# Mutating a minibinder against a CdiI immunity protein domain

A lone methionine sits among tyrosines, histidines and acidic side chains in the site studied here, a mostly helical surface that offers both nonpolar packing and negative charge. The target is a CdiI immunity protein domain-containing protein from Pseudomonadaceae, and the binder is a 77-residue minibinder. All structures and binding outcomes here are computed, not measured.

Target sequence: MGVLEVCLDVLEIRNWISEKLMLIRSDISKEAFSDISHYMTHGEYEMAFEYLLLEVMDLKLNEKFIDGEVVEIAVCLGLDRDYHYDENFWQRLSSIWGRILYEVAES

Starting binder sequence: MNLDDEEDRLLFIKQVHKHAGSMLYNLKKAGISKKNLSEDEKIEILRKGMNKALKDYGLESASDEVFRMAFDYVFVD

Helix 1 of the binder supplies most of the starting interface, through Lys14, His17, Lys18, Ser22, Tyr25, Lys28 and Lys29. In the following loop, Ser33 and Lys34 meet target Glu31 and Asp35, while Tyr73 in helix 3 rests on target His42. Each design mutates the template, meaning the best binder so far.

## Lysine 14 to tyrosine, glycine 21 to glutamate, asparagine 26 to threonine

When these mutations are applied, contact with the target should weaken sharply. No reliable complex emerges. In the template, Lys14 lies against target Glu44, while Gly21 grazes target Tyr39 and Tyr85. A glutamate may crowd those rings, and tyrosine removes a positive charge beside an acid, but neither effect is isolated.

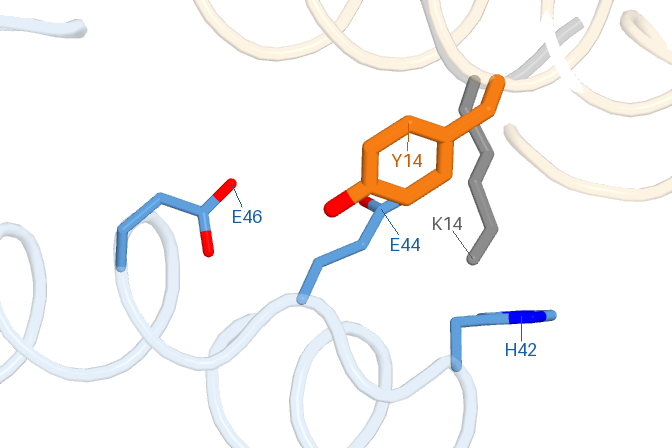
Lysine 14 to tyrosine, overlaid on the template's pose, with the old side chain gray, the new one orange, and target His42, Glu44 and Glu46 blue. In every panel, a dashed line is a polar contact in that particular model; the text goes by what most predictions agree on, which may be fewer bonds.

## Lysine 18 to histidine, glycine 21 to threonine

The predicted effect on affinity is strongly detrimental, and the binder's placement becomes uncertain. Template Lys18 rests on target Met47 and His84, which the shorter histidine may reach less well. Threonine also puts a branched side chain where glycine, having none, allows a close approach.

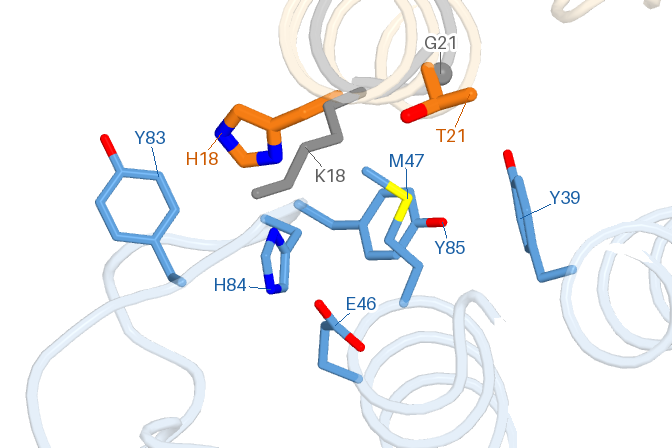
Lysine 18 to histidine and glycine 21 to threonine, near target Tyr39, Met47, His84 and Tyr85.

## Aspartate 8 to glutamate, valine 74 to isoleucine

This pair is expected to improve binding. Val74 in helix 3 only brushes target His38, whereas Ile74 hydrogen-bonds to it through the binder's backbone. Binder Lys18 gains packing against target Glu46, and Lys28 against target Ala32. Position 8 makes no lasting contact, so the larger isoleucine may be adjusting how the binder sits. Both mutations enter the template.

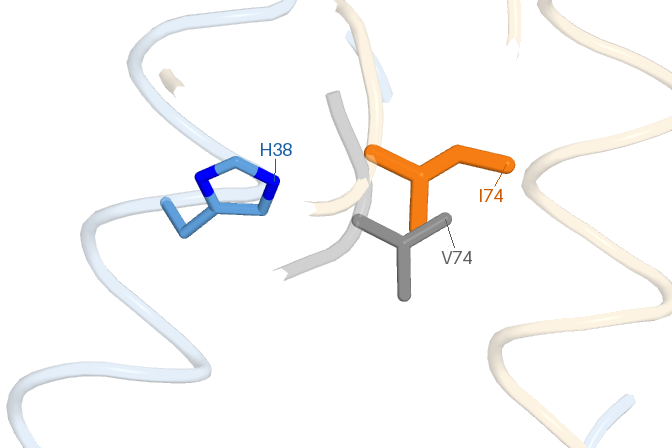
Valine 74 to isoleucine, beside target His38.

## Lysine 14 to leucine, lysine 18 to valine, tyrosine 25 to tryptophan

With these mutations, modelled binding weakens greatly, leaving no dependable pose. Template Lys14 hydrogen-bonds to the backbone of target His42, Lys18 forms a salt bridge with target Glu46, and Tyr25 nestles against target Tyr51, Leu54 and Tyr85. Aliphatic side chains cannot supply those polar bonds, and tryptophan may be too bulky.

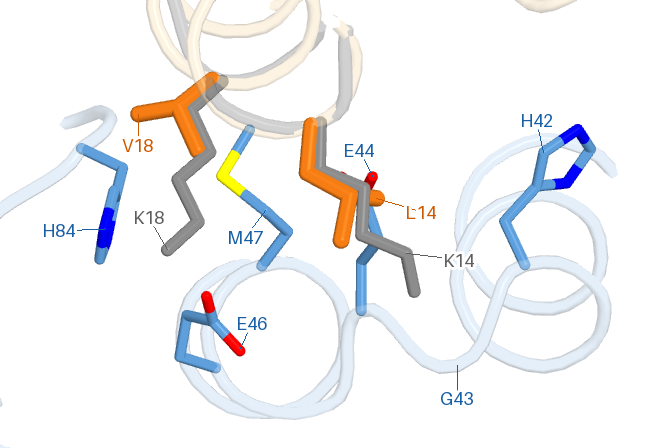
Lysine 18 to valine and lysine 14 to leucine, overlaid on the template's pose near target His42, Glu44, Glu46 and Met47.

## Lysine 18 to tyrosine, isoleucine 74 to methionine, aspartate 77 to asparagine

Under these mutations, predicted affinity moves downward. Binder Tyr18 reaches target Tyr83 and His84 but gives up the Glu46 salt bridge and the Met47 packing. Met74 loses the hydrogen bond to target His38, and Asn77 the one to target His42. Binder Lys14 trades its His42 bond for a salt bridge with Glu46, but the gains apparently fail to cover the losses.

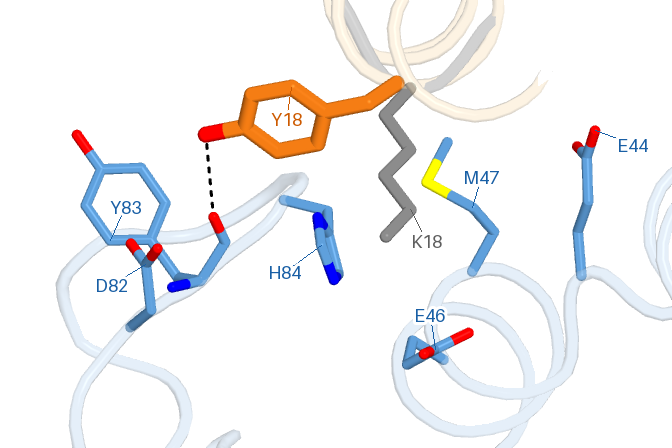
Lysine 18 to tyrosine, among target Glu46, Met47, Tyr83 and His84.

## Lysine 18 to arginine, asparagine 26 to aspartate, lysine 28 to arginine

When these mutations are made, binding should strengthen. Binder Arg18 and Arg28 preserve the salt bridges to target Glu46 and Glu55, respectively, and Arg28 adds a hydrogen bond to target Tyr51. Position 26 loses its faint contact with target Tyr85. Arginine keeps lysine's charge while offering more hydrogen-bond donors, which plausibly suits an acid next to a tyrosine. All three mutations are carried forward.

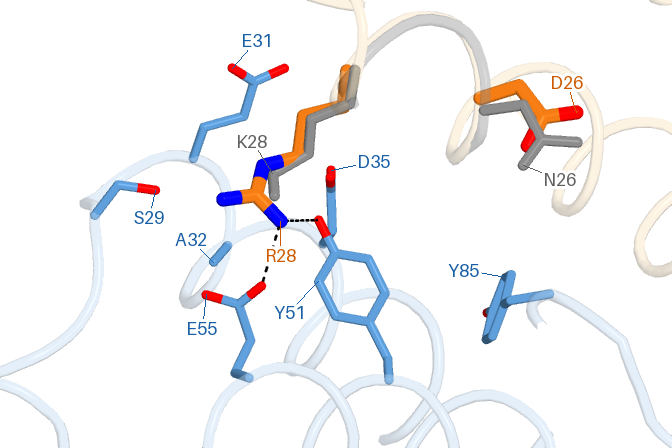
Lysine 28 to arginine and asparagine 26 to aspartate, with target Glu31, Tyr51, Glu55 and Tyr85.

## Tyrosine 25 to glycine, isoleucine 32 to threonine

The computed effect on affinity is severely detrimental, with no trustworthy complex. Ile32, in the binder's loop, has no regular partner, so suspicion falls on position 25. Glycine removes the ring that covers target Tyr51, Leu54 and Tyr85, and it also tends to destabilize helices.

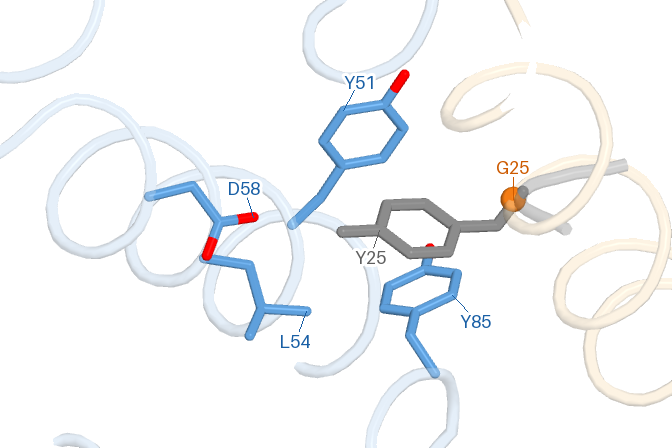
Tyrosine 25 to glycine, overlaid on the template's pose against target Tyr51, Leu54 and Tyr85.

## Tyrosine 25 to phenylalanine, arginine 28 to leucine, isoleucine 74 to phenylalanine

These mutations are expected to weaken binding greatly. The binder cannot be placed reliably. Phe25 keeps the ring but lacks the hydroxyl, Leu28 cannot reproduce arginine's bonds to target Tyr51 and Glu55, and Phe74 adds bulk near target His38. Whether phenylalanine alone would serve at position 25 remains open.

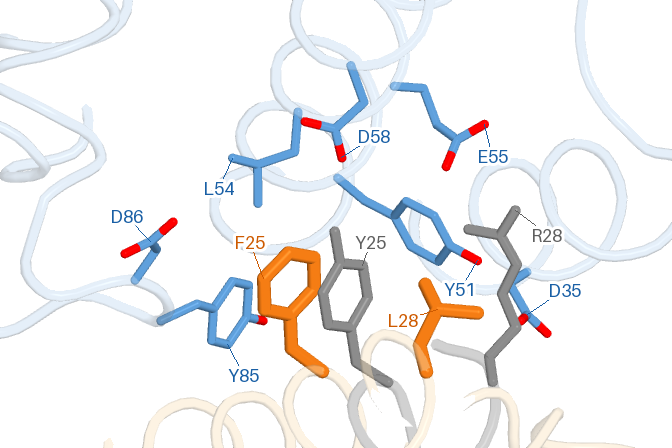
Tyrosine 25 to phenylalanine and arginine 28 to leucine, facing target Tyr51, Leu54, Glu55 and Tyr85.

## Lysine 14 to tyrosine, serine 22 to histidine, aspartate 77 to tyrosine

With these mutations, predicted binding falls steeply, and no clear pose remains. Template Lys14 and Ser22 hydrogen-bond to the target backbone at His42 and His84, respectively. Backbone partners have little freedom to adjust, so rings may fit poorly in place of a flexible lysine and a small serine.

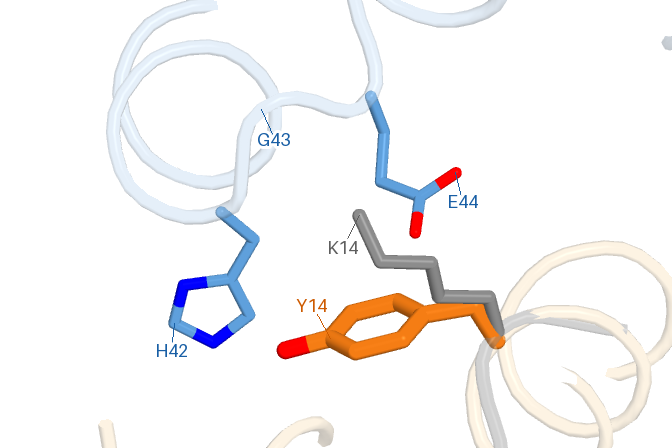
Lysine 14 to tyrosine, overlaid on the template's pose beside target His42, Gly43 and Glu44.

## Tyrosine 25 to isoleucine, isoleucine 74 to asparagine

Under this pair, computed affinity moves far downward, and the complex is unresolved. Isoleucine is nonpolar but short and branched, so it probably cannot span target Tyr51, Leu54 and Tyr85 as a flat ring does. Asn74 may separately disturb helix 3 near target His38.

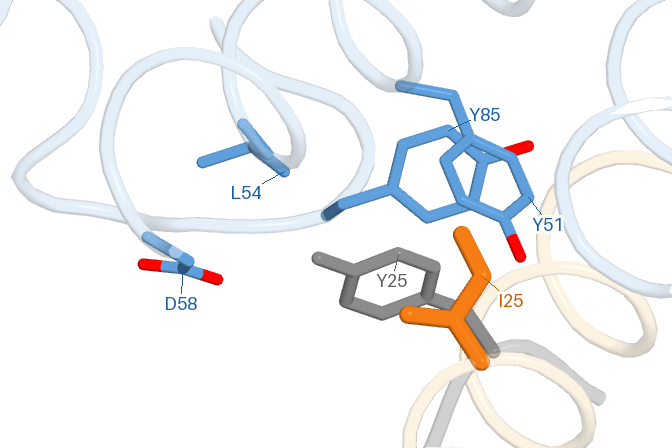
Tyrosine 25 to isoleucine, with target Tyr51, Leu54, Asp58 and Tyr85.

## Leucine 11 to isoleucine, aspartate 77 to asparagine

When this pair is applied, contact with the target should strengthen. Position 11 stays off the interface, while the terminal Asn77 lightly touches target His42 as well as His38. Binder His17 gains a hydrogen bond to His38. Shedding a negative charge may help against an acidic target, although these small contact changes do not settle the cause. Both mutations join the template.

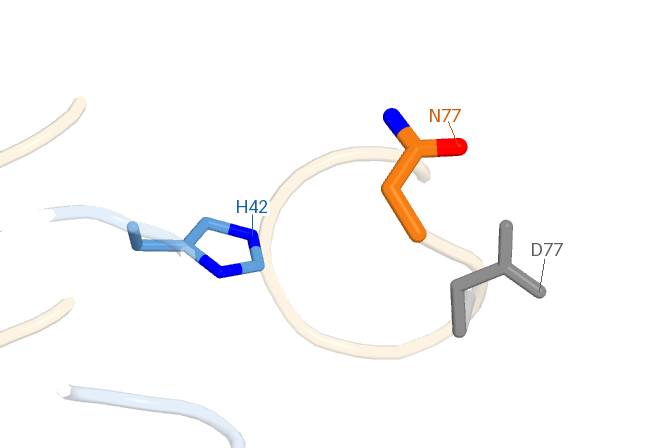
Aspartate 77 to asparagine, beside target His42.

## Arginine 18 to proline, serine 22 to valine, serine 33 to tyrosine

The expected effect on affinity is heavily detrimental. No convincing complex forms. The mutations remove the side chains that bond to target Glu46, the His84 backbone and Glu31, respectively. Proline also lacks the amide hydrogen that a helix needs, so it may distort helix 1.

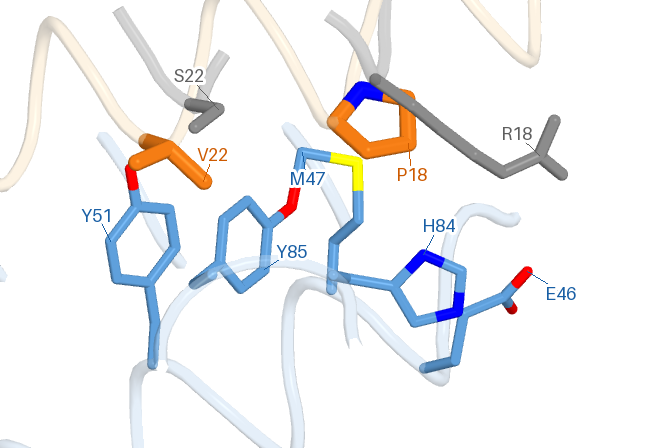
Arginine 18 to proline and serine 22 to valine, near target Glu46, Met47 and His84.

## Tyrosine 25 to isoleucine, isoleucine 32 to glycine, tyrosine 73 to phenylalanine

This combination is expected to weaken binding severely, again without a reliable pose. Besides losing the ring at position 25, the binder loses the Tyr73 hydroxyl, the likely source of a hydrogen bond to target Glu44. Gly32 may also loosen the loop beside target Glu31.

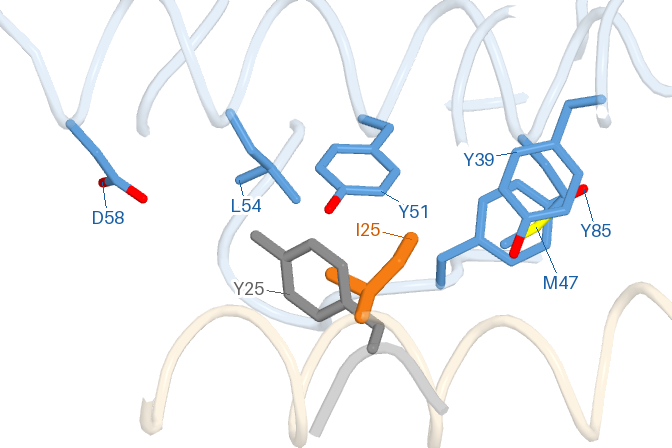
Tyrosine 25 to isoleucine, among target Tyr39, Met47, Tyr51, Leu54 and Tyr85.

## Glycine 21 to valine, tyrosine 25 to isoleucine

With this pair, modelled binding weakens drastically, and the binder finds no settled position. Template Gly21 skims target Tyr39, Met47 and Tyr85, one helical turn from Tyr25. The mutations probably add bulk where space is scarce and remove it where packing is needed.

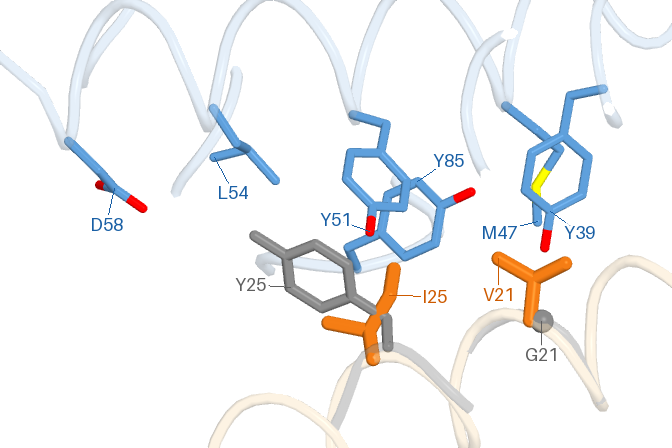
Glycine 21 to valine and tyrosine 25 to isoleucine, overlaid on the template's pose near target Tyr39, Met47, Tyr51 and Tyr85.

## Glycine 21 to asparagine, arginine 28 to glutamate, isoleucine 74 to tyrosine

Under these mutations, predicted affinity drops a long way, with no credible bound arrangement. Template Arg28 lies against target Glu31 and pairs with Glu55, so reversing its charge probably turns attraction into repulsion. The larger side chains at binder positions 21 and 74 may add crowding.

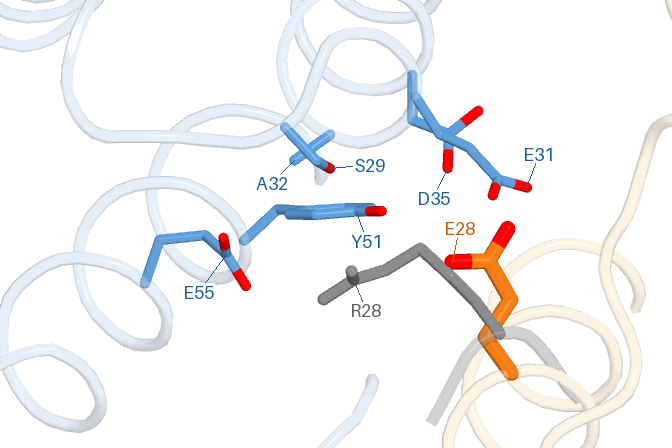
Arginine 28 to glutamate, overlaid on the template's pose near target Glu31, Asp35, Tyr51 and Glu55.

## Arginine 18 to threonine, lysine 29 to methionine

When these mutations are introduced, binding should weaken greatly. Here the complex can still be read. Binder Thr18 retains packing against target Met47 and His84 but loses the Glu46 salt bridge, and Met29 abandons the bridge to target Asp58. Binder Lys14 and His17 also lose contacts with target His42. Packing alone appears to be a poor substitute for charge pairing.

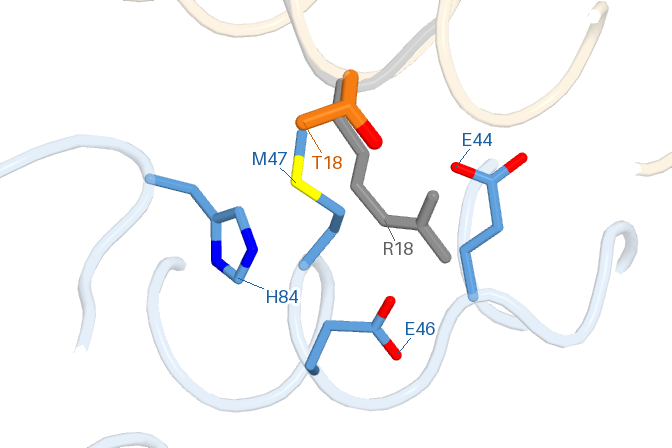
Arginine 18 to threonine, with target Glu44, Glu46, Met47 and His84.

## Arginine 18 to threonine, tyrosine 25 to glutamine

The predicted effect on affinity is strongly detrimental, and this time the pose is uncertain. Because Thr18 allows a defined complex in the previous design, the further damage plausibly comes from Gln25. Its flexible polar side chain is a poor match for target Tyr51, Leu54 and Tyr85.

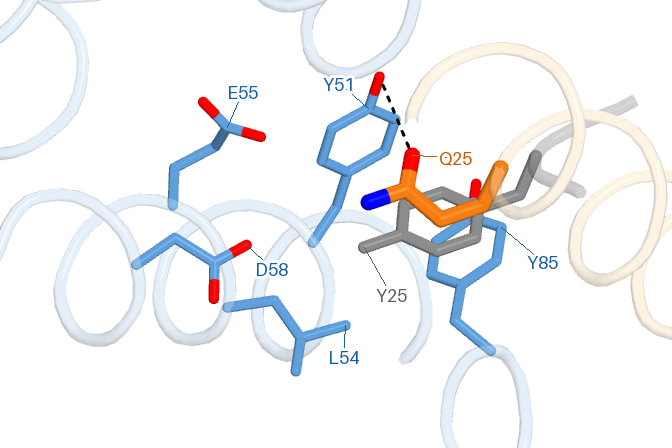
Tyrosine 25 to glutamine, facing target Tyr51, Leu54 and Tyr85.

## Serine 22 to tyrosine, asparagine 77 to arginine

These mutations are expected to weaken binding. Binder Tyr22 lies against target Met47, His84 and Tyr85, and its hydrogen bond goes to the backbone of Tyr83 instead of His84. Binder Arg18 loses its His84 packing, Lys14 gains a salt bridge with target Glu44, and position 77 stays peripheral. The new ring may displace interactions worth more than those it adds.

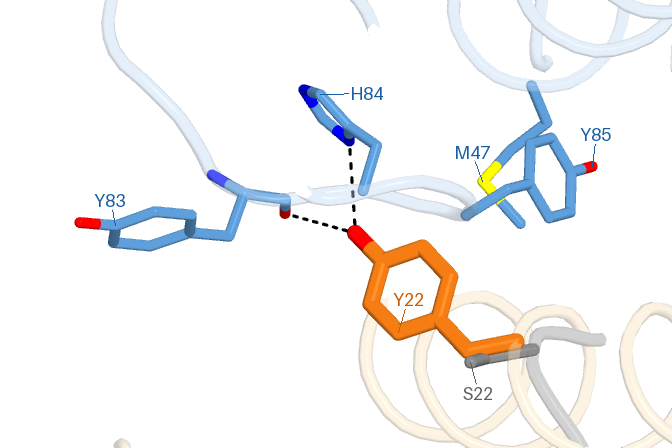
Serine 22 to tyrosine, among target Met47, Tyr83, His84 and Tyr85.

## Valine 16 to alanine, aspartate 72 to valine

With this pair, predicted binding improves. Neither position, in helices 1 and 3 respectively, contacts the target consistently before or after, although binder Lys14 gains a salt bridge with target Glu44. Direct contacts therefore do not explain the result. Alanine's preference for helices or the removal of a negative charge may contribute. Both mutations are kept.

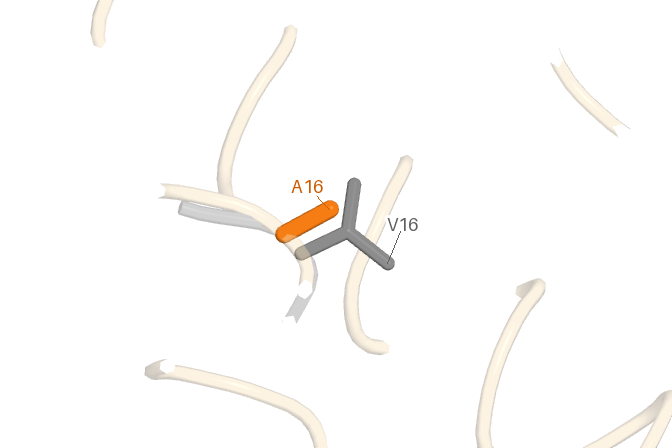
Valine 16 to alanine, with no target residue near enough to be drawn.

## The resulting binder and what the target favors

This last template is the best design overall. Its interface is modelled with confidence, and it is predicted to bind far better than the starting binder.

Final binder sequence: MNLDDEEERLIFIKQAHRHAGSMLYDLRKAGISKKNLSEDEKIEILRKGMNKALKDYGLESASDEVFRMAFVYIFVN

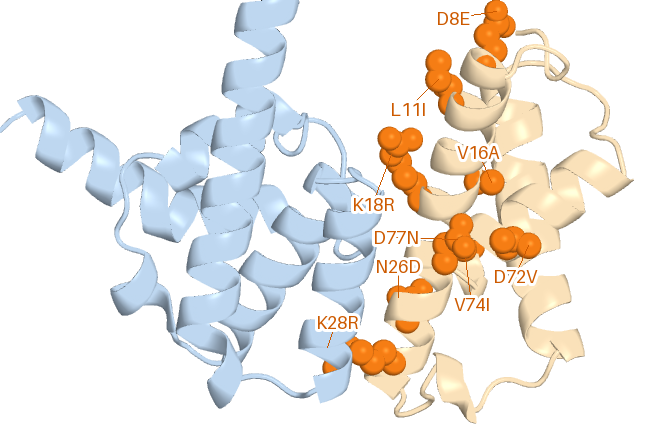
The final complex, with the target pale blue, the binder pale orange, and side chains that differ from the start as orange spheres.

The predictions favor a helix that presents positive charges to the target's acids: Lys14 to Glu44, Arg18 to Glu46, Arg28 to Glu55 and Lys29 to Asp58. Between these, they favor binder Tyr25 against target Tyr51, Leu54 and Tyr85, glycine at position 21 where the surfaces draw close, and a small Ser22 bonded to the target backbone at His84.

Polar contacts complete the interface. Binder His17 and Tyr73 engage the region around target His42 and Glu44, Ser33 and Lys34 hold target Glu31 and Asp35, and isoleucine is the preferred residue among those tried at binder position 74.

The predictions argue against neutralizing or reversing the interface's positive charges, enlarging positions 21 or 22, replacing Tyr25, or putting proline in helix 1. These lessons are inferred from mutations made in groups. Taken together, they favor conservative changes at the interface, with bolder ones reserved for positions away from it.